A nanobody against a fungal cytochrome b5 heme-binding domain-containing protein

Let's begin with the surface the binder covers. It is a patch of helices and loops, with aromatic side chains, a few charges and stretches of exposed backbone. It belongs to a cytochrome b5 heme-binding domain-containing protein from Fungi incertae sedis, and our sequence may be just one domain of it. Every structure and outcome here is a computational prediction, and nothing has been measured.

Here is the target: MSAAATKEYTAAELSKYDGSDPSLPIYVAIKGDVFDVSTKPDSYGKGAGYNCFAGKDASRALGMSSLKLEDCVADYSTLTEKELETLDQWHAFFSKRYSIIGKVVA

And here is the starting nanobody: AVQLQASGGGFVQPGGSLRLSCAASGFTSRILLMGWFRQAPGKEREFVSYINSDGLMRYYEDSVKGRFTISRDNSKNTVYLQMNSLRAEDTATYYCAAILTGQKVTENWAGAYWGQGTQVTVSS

In silico complex, binder last:
């Protein structure tokens, strides 16, 4: 058996996958996991309602249920217990729908 | 024709409750977000709350958190706003709005589909 490589994405690398280049996939990071959401361009693609998450770590924003760009950050240490539950529900929802294709790194 | 029908407003004393409804019809594209805004006389329309199509994403303006709850009935394309612990400052015309899949979400939802308002008056 061969070990699968885990691809690592910095914030700068992740930002390329924000739906602005139609030749590239669309990625969203949640709790450090990078999800390929390319099957849902109507939701995450350029001009779509959830595009603010594309190419970004959306952990704080998803916990807060926020669509504000300033909330699309990896640091979710400020979330309340209820917001953390919401974030965990979103992570579970994405895990059932989309492939995890890497991890976010500093 | 695309319609958003808001209802459930009324007169209530401070500390009271009201439940607003917004029924959507005539949409041919999937609704991504539905939400509530309000406008008091002489003020700009302000955001109150939104909910996404599957109900997992719910968001509230800070002044209403803990007092207002947004929910939806998936079978009816209807969104509700349960308003508890109402204050005089909550007096406004409440508008519902919808954003469809493929539309950009802007501050104040300028490109959204908007319903007629329903009046909420909180006064002793």
């Amino acid at each position: 058996m061969s070990a699968a490589a885990t691809k690592e994405y910095t914030a700068a690398e992740l930002s390329k996958y924000d739906g602005s280049d139609p030749s590239l996939p669309i990625y969203v990071a949640i709790k450090g996991d990078v999800f390929d959401v390319s099957t849902k361009p109507d939701s995450y693609g350029k001009g779509a309602g959830y595009n603010c998450f594309a190419g970004k770590d959306a952990s704080r924003a998803l916990g807060m249920s926020s669509l504000k760009l300033e909330d699309c950050v990896a640091d979710y240490s400020t979330l309340t217990e209820k917001e953390l539950e919401t974030l965990d529900q979103w992570h579970a929802f994405f895990s059932k729908r989309y492939s995890i294709i890497g991890k976010v790194v500093a | 024709a695309v319609q958003l029908q808001a209802s459930g407003g009324g007169f209530v004393q401070p500390g009271g409750s009201l439940r607003l409804s917004c029924a959507a019809s005539g949409f041919t594209s999937r609704i991504l977000l539905m939400g509530w805004f309000r406008q008091a006389p002489g003020k700009e329309r302000e955001f109150v709350s939104y909910i996404n199509s599957d109900g997992l994403m719910r968001y509230y303006e800070d002044s209403v958190k803990g007092r207002f709850t947004i929910s939806r009935d998936n079978s009816k394309n209807t969104v509700y706003l349960q308003m508890n612990s109402l204050r005089a400052e909550d007096t406004a015309t409440y508008y519902c709005a919808a954003i469809l899949t493929g539309q950009k979400v802007t501050e104040n939802w300028a490109g959204a589909y908007w319903g007629q308002g329903t009046q909420v008056t909180v006064s002793s």

Residues are numbered sequentially along each chain, without an antibody numbering scheme. Each round makes a swap or two in the best design so far, which we'll call the current lead.

Round one pairs M57L with Y59S in the binder's CDR2, and it scores below the starting design. M57 nestles among target Y50, F53, S65, L67 and W90, while Y59 rests on target S65 and S66. Leucine is shorter than methionine and branched, and serine has no ring, so both swaps could cost packing. The variant can't be placed reliably on the target, though, and we can't divide the blame.

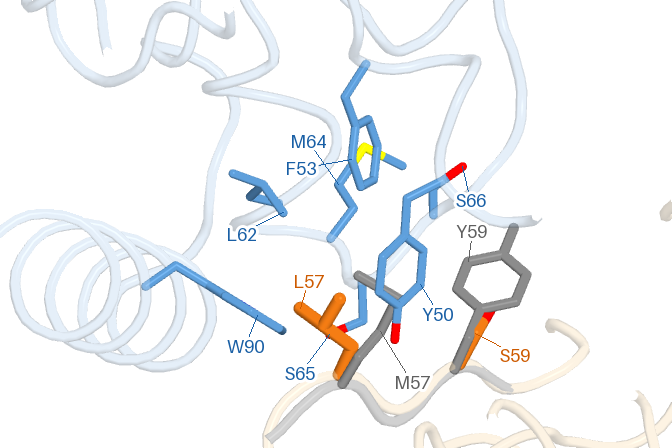
M57L and Y59S, overlaid on the earlier pose near target Y50, F53, S65, S66 and W90, with old side chains gray, new ones orange and target residues blue. In every panel, a dashed line is a polar contact in that particular model; the description keeps to bonds found in a majority of the models.

Round two combines Y59S with V105F and also scores below the current lead. V105, in CDR3, sits against target G49 and L67, where phenylalanine may be too bulky. The new contacts are uncertain. Y59S is common to both rounds, which makes it a suspect, but neither tests it alone.

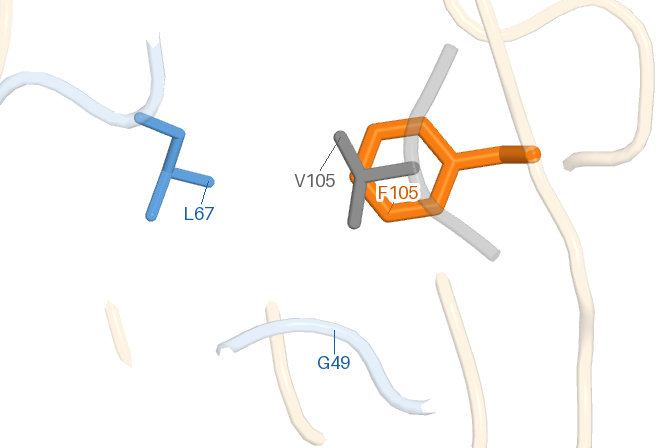
V105F beside target G49 and L67, superimposed on the earlier pose.

In round three, the single swap N52L scores below the current lead. This CDR2 asparagine donates or accepts a hydrogen bond with target Y50. Leucine is similar in size but has no polar group, so losing that bond is a reasonable explanation, although we have no dependable structure to confirm it.

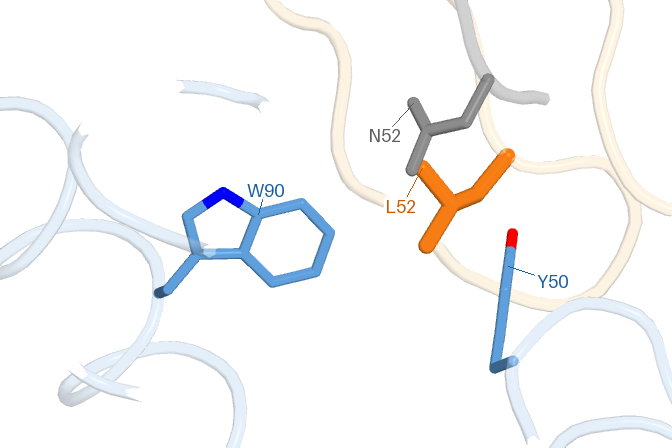
N52L with target Y50 and W90.

Round four brings Y50Q and Q103T, and the pair scores below the current lead. Notice that both chains have a Y50. The binder's, in CDR2, hydrogen bonds to the backbone of target S65 and L67 and leans against L67. Binder Q103 meets target G49 backbone to backbone, which threonine could in principle do too. That points toward the lost tyrosine, but the swaps come together and their arrangement is unresolved.

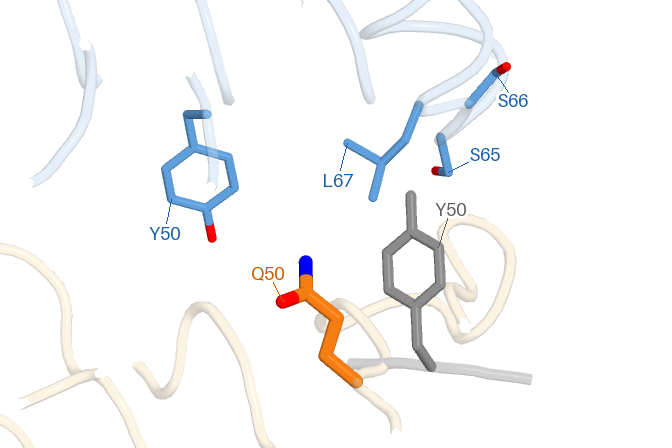
Binder Y50Q with target Y50, S65, S66 and L67.

With R58N, round five scores about level with the current lead, and the swap is not kept. R58, in CDR2, uses its backbone to hydrogen bond to target S65, which may be why changing the side chain matters little. We can't tell whether the bond survives, because the variant's placement is uncertain.

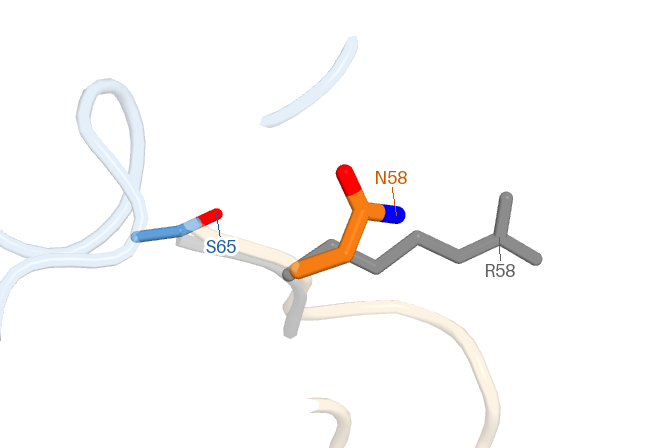
R58N next to target S65.

Round six makes Y50F in the binder, and it scores below the current lead. Phenylalanine keeps the ring and removes only the hydroxyl. Even without a trustworthy pose, we can infer that the hydroxyl's bonds to the backbone of target S65 and L67 matter, and that a ring alone is not enough.

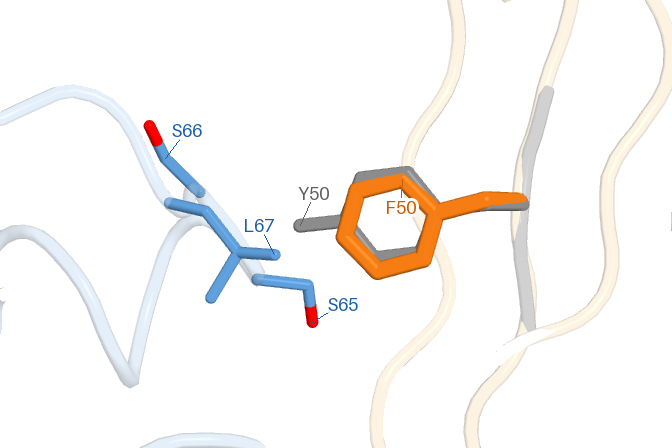
Binder Y50F, laid onto the earlier pose, with target S65, S66 and L67.

Together, M57W and G102I score below the current lead in round seven. Tryptophan may be too large and rigid for the mostly hydrophobic pocket that methionine occupies. G102, in CDR3, makes a backbone-to-backbone hydrogen bond with target D42, and isoleucine could disturb the loop shape that glycine permits. Either could be responsible, and the modelling doesn't settle where the new residues lie.

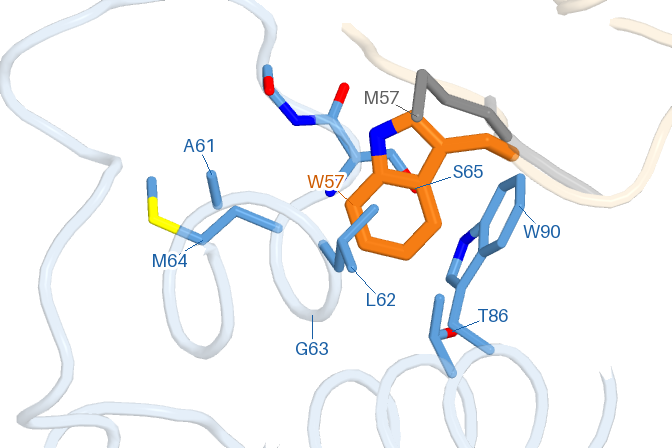
M57W, placed on the earlier pose, among target residues including L62, M64, S65, T86 and W90.

Round eight moves to CDR1 with L33K, which scores below the current lead. L33 only grazes target Y50 and L67, and the lysine's position is unclear, so the contacts don't really explain this one. Perhaps a charge is unwelcome so near those side chains.

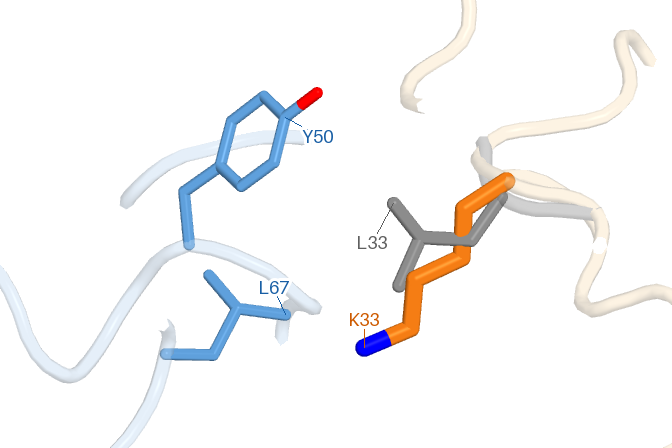
L33K near target Y50 and L67, overlaid on the earlier pose.

Next door, in round nine, L32Y scores below the current lead as well. L32 lies against target G49 and Y50. A leucine resting on a glycine is close to the target's main chain, so there may be little room for a longer aromatic group. That remains a guess, since no clear binding arrangement emerges.

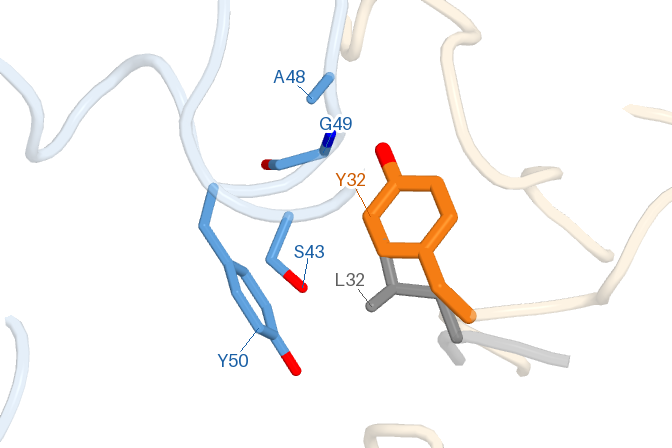
L32Y with target S43, A48, G49 and Y50.

Round ten combines D54E in CDR2 with T101L in CDR3, and it scores far above the current lead. D54 hardly reaches target F93, whereas glutamate, one methylene longer, packs against it. At binder position 101, threonine and leucine both contact target D42, though leucine offers more surface. Better reach may help at both places, but we can't credit either swap separately. Both are carried forward in the new lead.

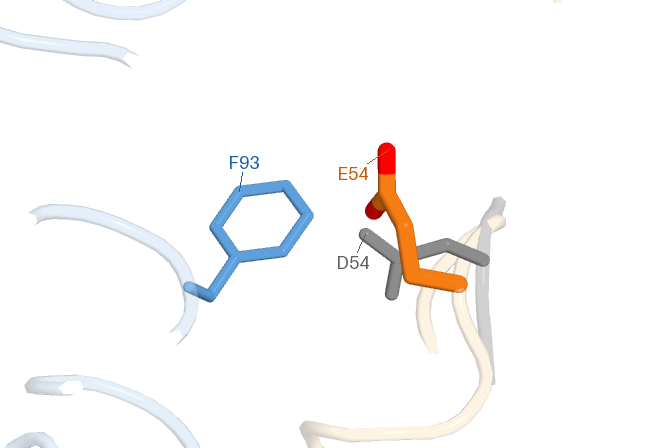
D54E beside target F93.

In round eleven, E54F scores far below the current lead. You might expect a phenylalanine to suit target F93, the ring that E54 rests on, yet the variant finds no convincing pose. The position may need a flexible chain with a charged tip, and a rigid ring supplies neither.

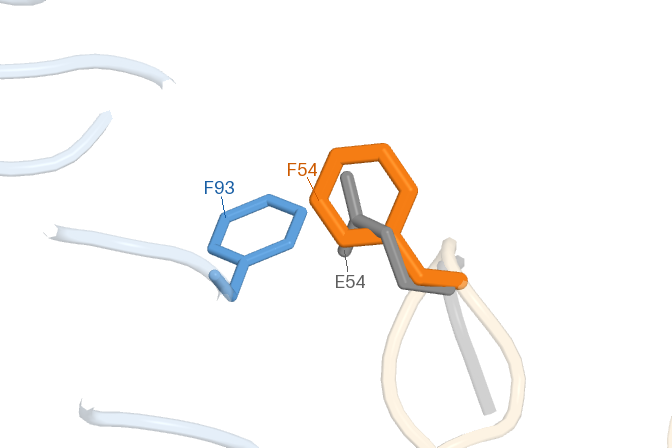
E54F and target F93, superimposed on the earlier pose.

Round twelve, N52Y, also scores far below the current lead. Tyrosine can hydrogen bond, but its hydroxyl sits much farther out than the amide that meets target Y50. Its own contacts are unknown. Taken with N52L, this suggests that the position needs to be both compact and polar.

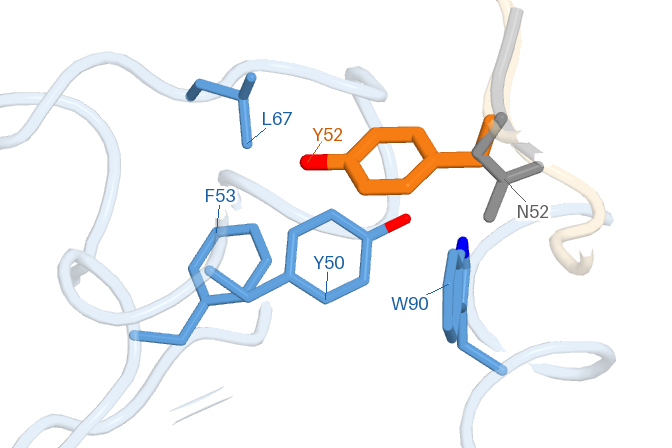
N52Y, laid onto the earlier pose, with target Y50, F53, L67 and W90.

For round thirteen the binder takes Y50V, and the variant scores far below the current lead. We have no reliable geometry for it, but valine lacks both the hydroxyl that bonds to the target backbone and the ring that covers target L67. Presumably both losses count.

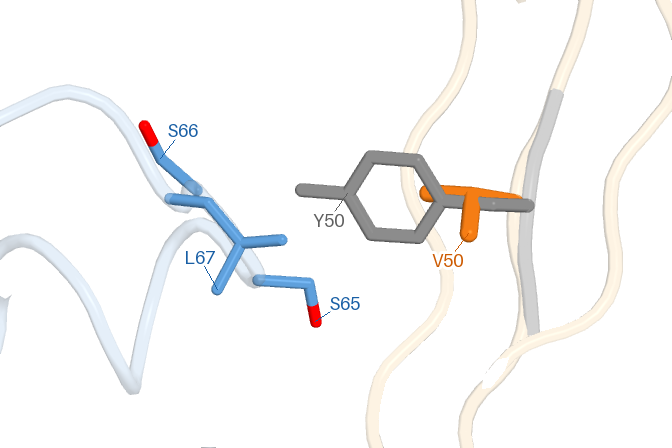
Binder Y50V near target S65, S66 and L67, overlaid on the earlier pose.

Round fourteen makes K104Q in CDR3, which scores above the current lead. Lysine and glutamine each lie against target G47 and make the same backbone-to-backbone hydrogen bond with it, so the contacts don't account for the gain. A shorter, neutral side chain may simply suit this spot. Q104 joins the current lead.

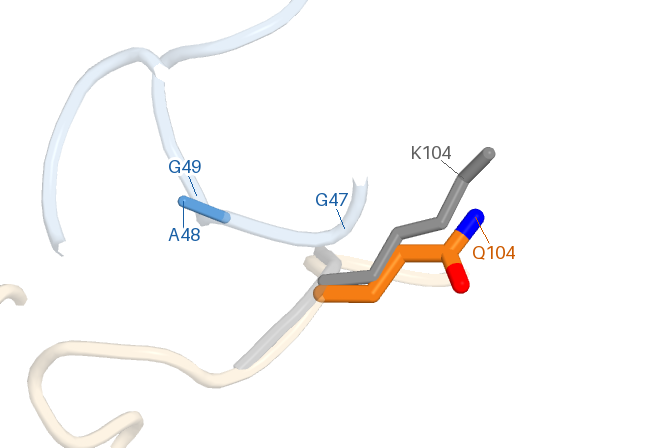
K104Q with target G47, A48 and G49.

In round fifteen, L101R scores above the current lead and is kept too. Arginine packs against target D42, just as leucine does. A positive charge near that aspartate is a plausible advantage, although the model shows no salt bridge between them.

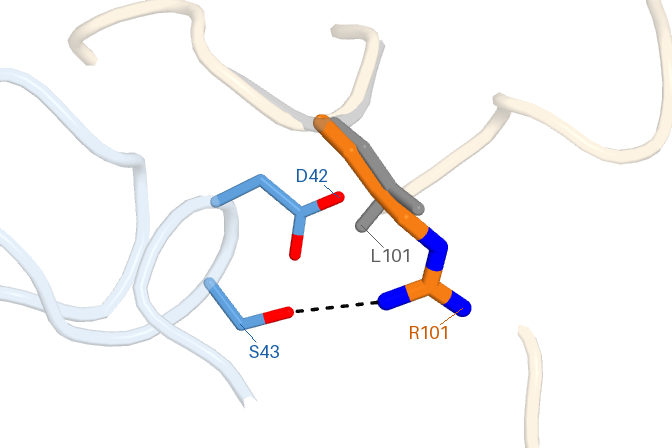
L101R beside target D42 and S43.

Round sixteen puts L33F and Y50K into the binder, and together they score far below the current lead. Phenylalanine adds bulk where leucine only brushes target Y50 and L67, while lysine replaces the tyrosine bonded to target S65 and L67. Earlier swaps of that tyrosine make Y50K the likelier cause, but the pose is undetermined and L33F may contribute.

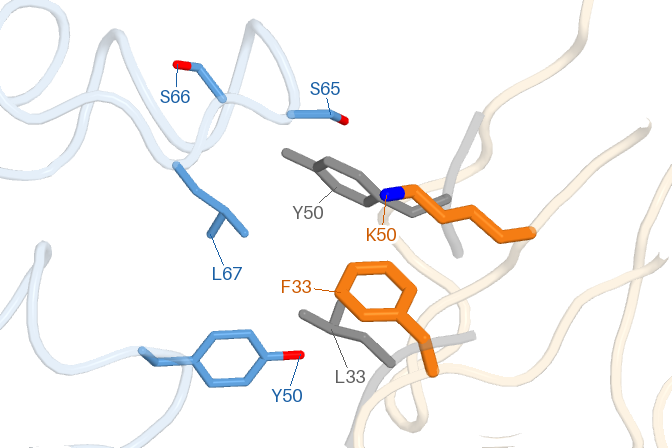
Binder Y50K and L33F with target Y50, S65, S66 and L67.

The best design overall is therefore the one from round fifteen. It differs from the start by D54E, T101R and K104Q, scores far above it, and has a confidently predicted interface.

Here is its sequence: AVQLQASGGGFVQPGGSLRLSCAASGFTSRILLMGWFRQAPGKEREFVSYINSEGLMRYYEDSVKGRFTISRDNSKNTVYLQMNSLRAEDTATYYCAAILRGQQVTENWAGAYWGQGTQVTVSS

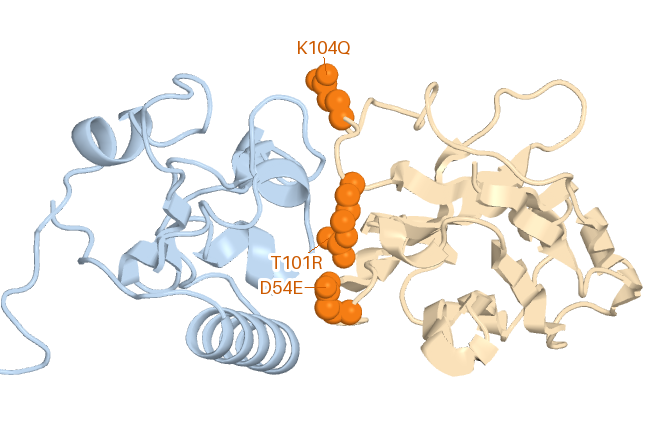
The whole final complex, with the target pale blue, the binder pale orange and the side chains changed by D54E, T101R and K104Q as orange spheres.

So what does this target want from a binder? In CDR2, the predictions favor tyrosine at 50, with its hydroxyl bonded to the backbone of target S65 and L67, and a compact asparagine at 52 facing target Y50. The preferred design keeps a flexible M57 in the hydrophobic pocket, L56 against target W90 and F93, and Y59 over target S65 and S66. Its E54 both rests on target F93 and forms a salt bridge with target R97.

In CDR3, binder residues 102, 103 and 104 pair their backbones with target D42, G49 and G47 respectively, and V105 tucks against target G49 and L67. The predictions prefer glutamine to lysine at 104, and arginine to leucine at 101, beside target D42. From CDR1, R30 forms a salt bridge with that same aspartate, while L32 covers target G49 and Y50.

As for what to avoid, the predictions argue against replacing binder Y50 or N52, against an aromatic ring at 32 or 54, and against lysine at 33. Changes at 57, 59, 102, 103 and 105 also deserve caution, though the evidence there comes only from paired swaps.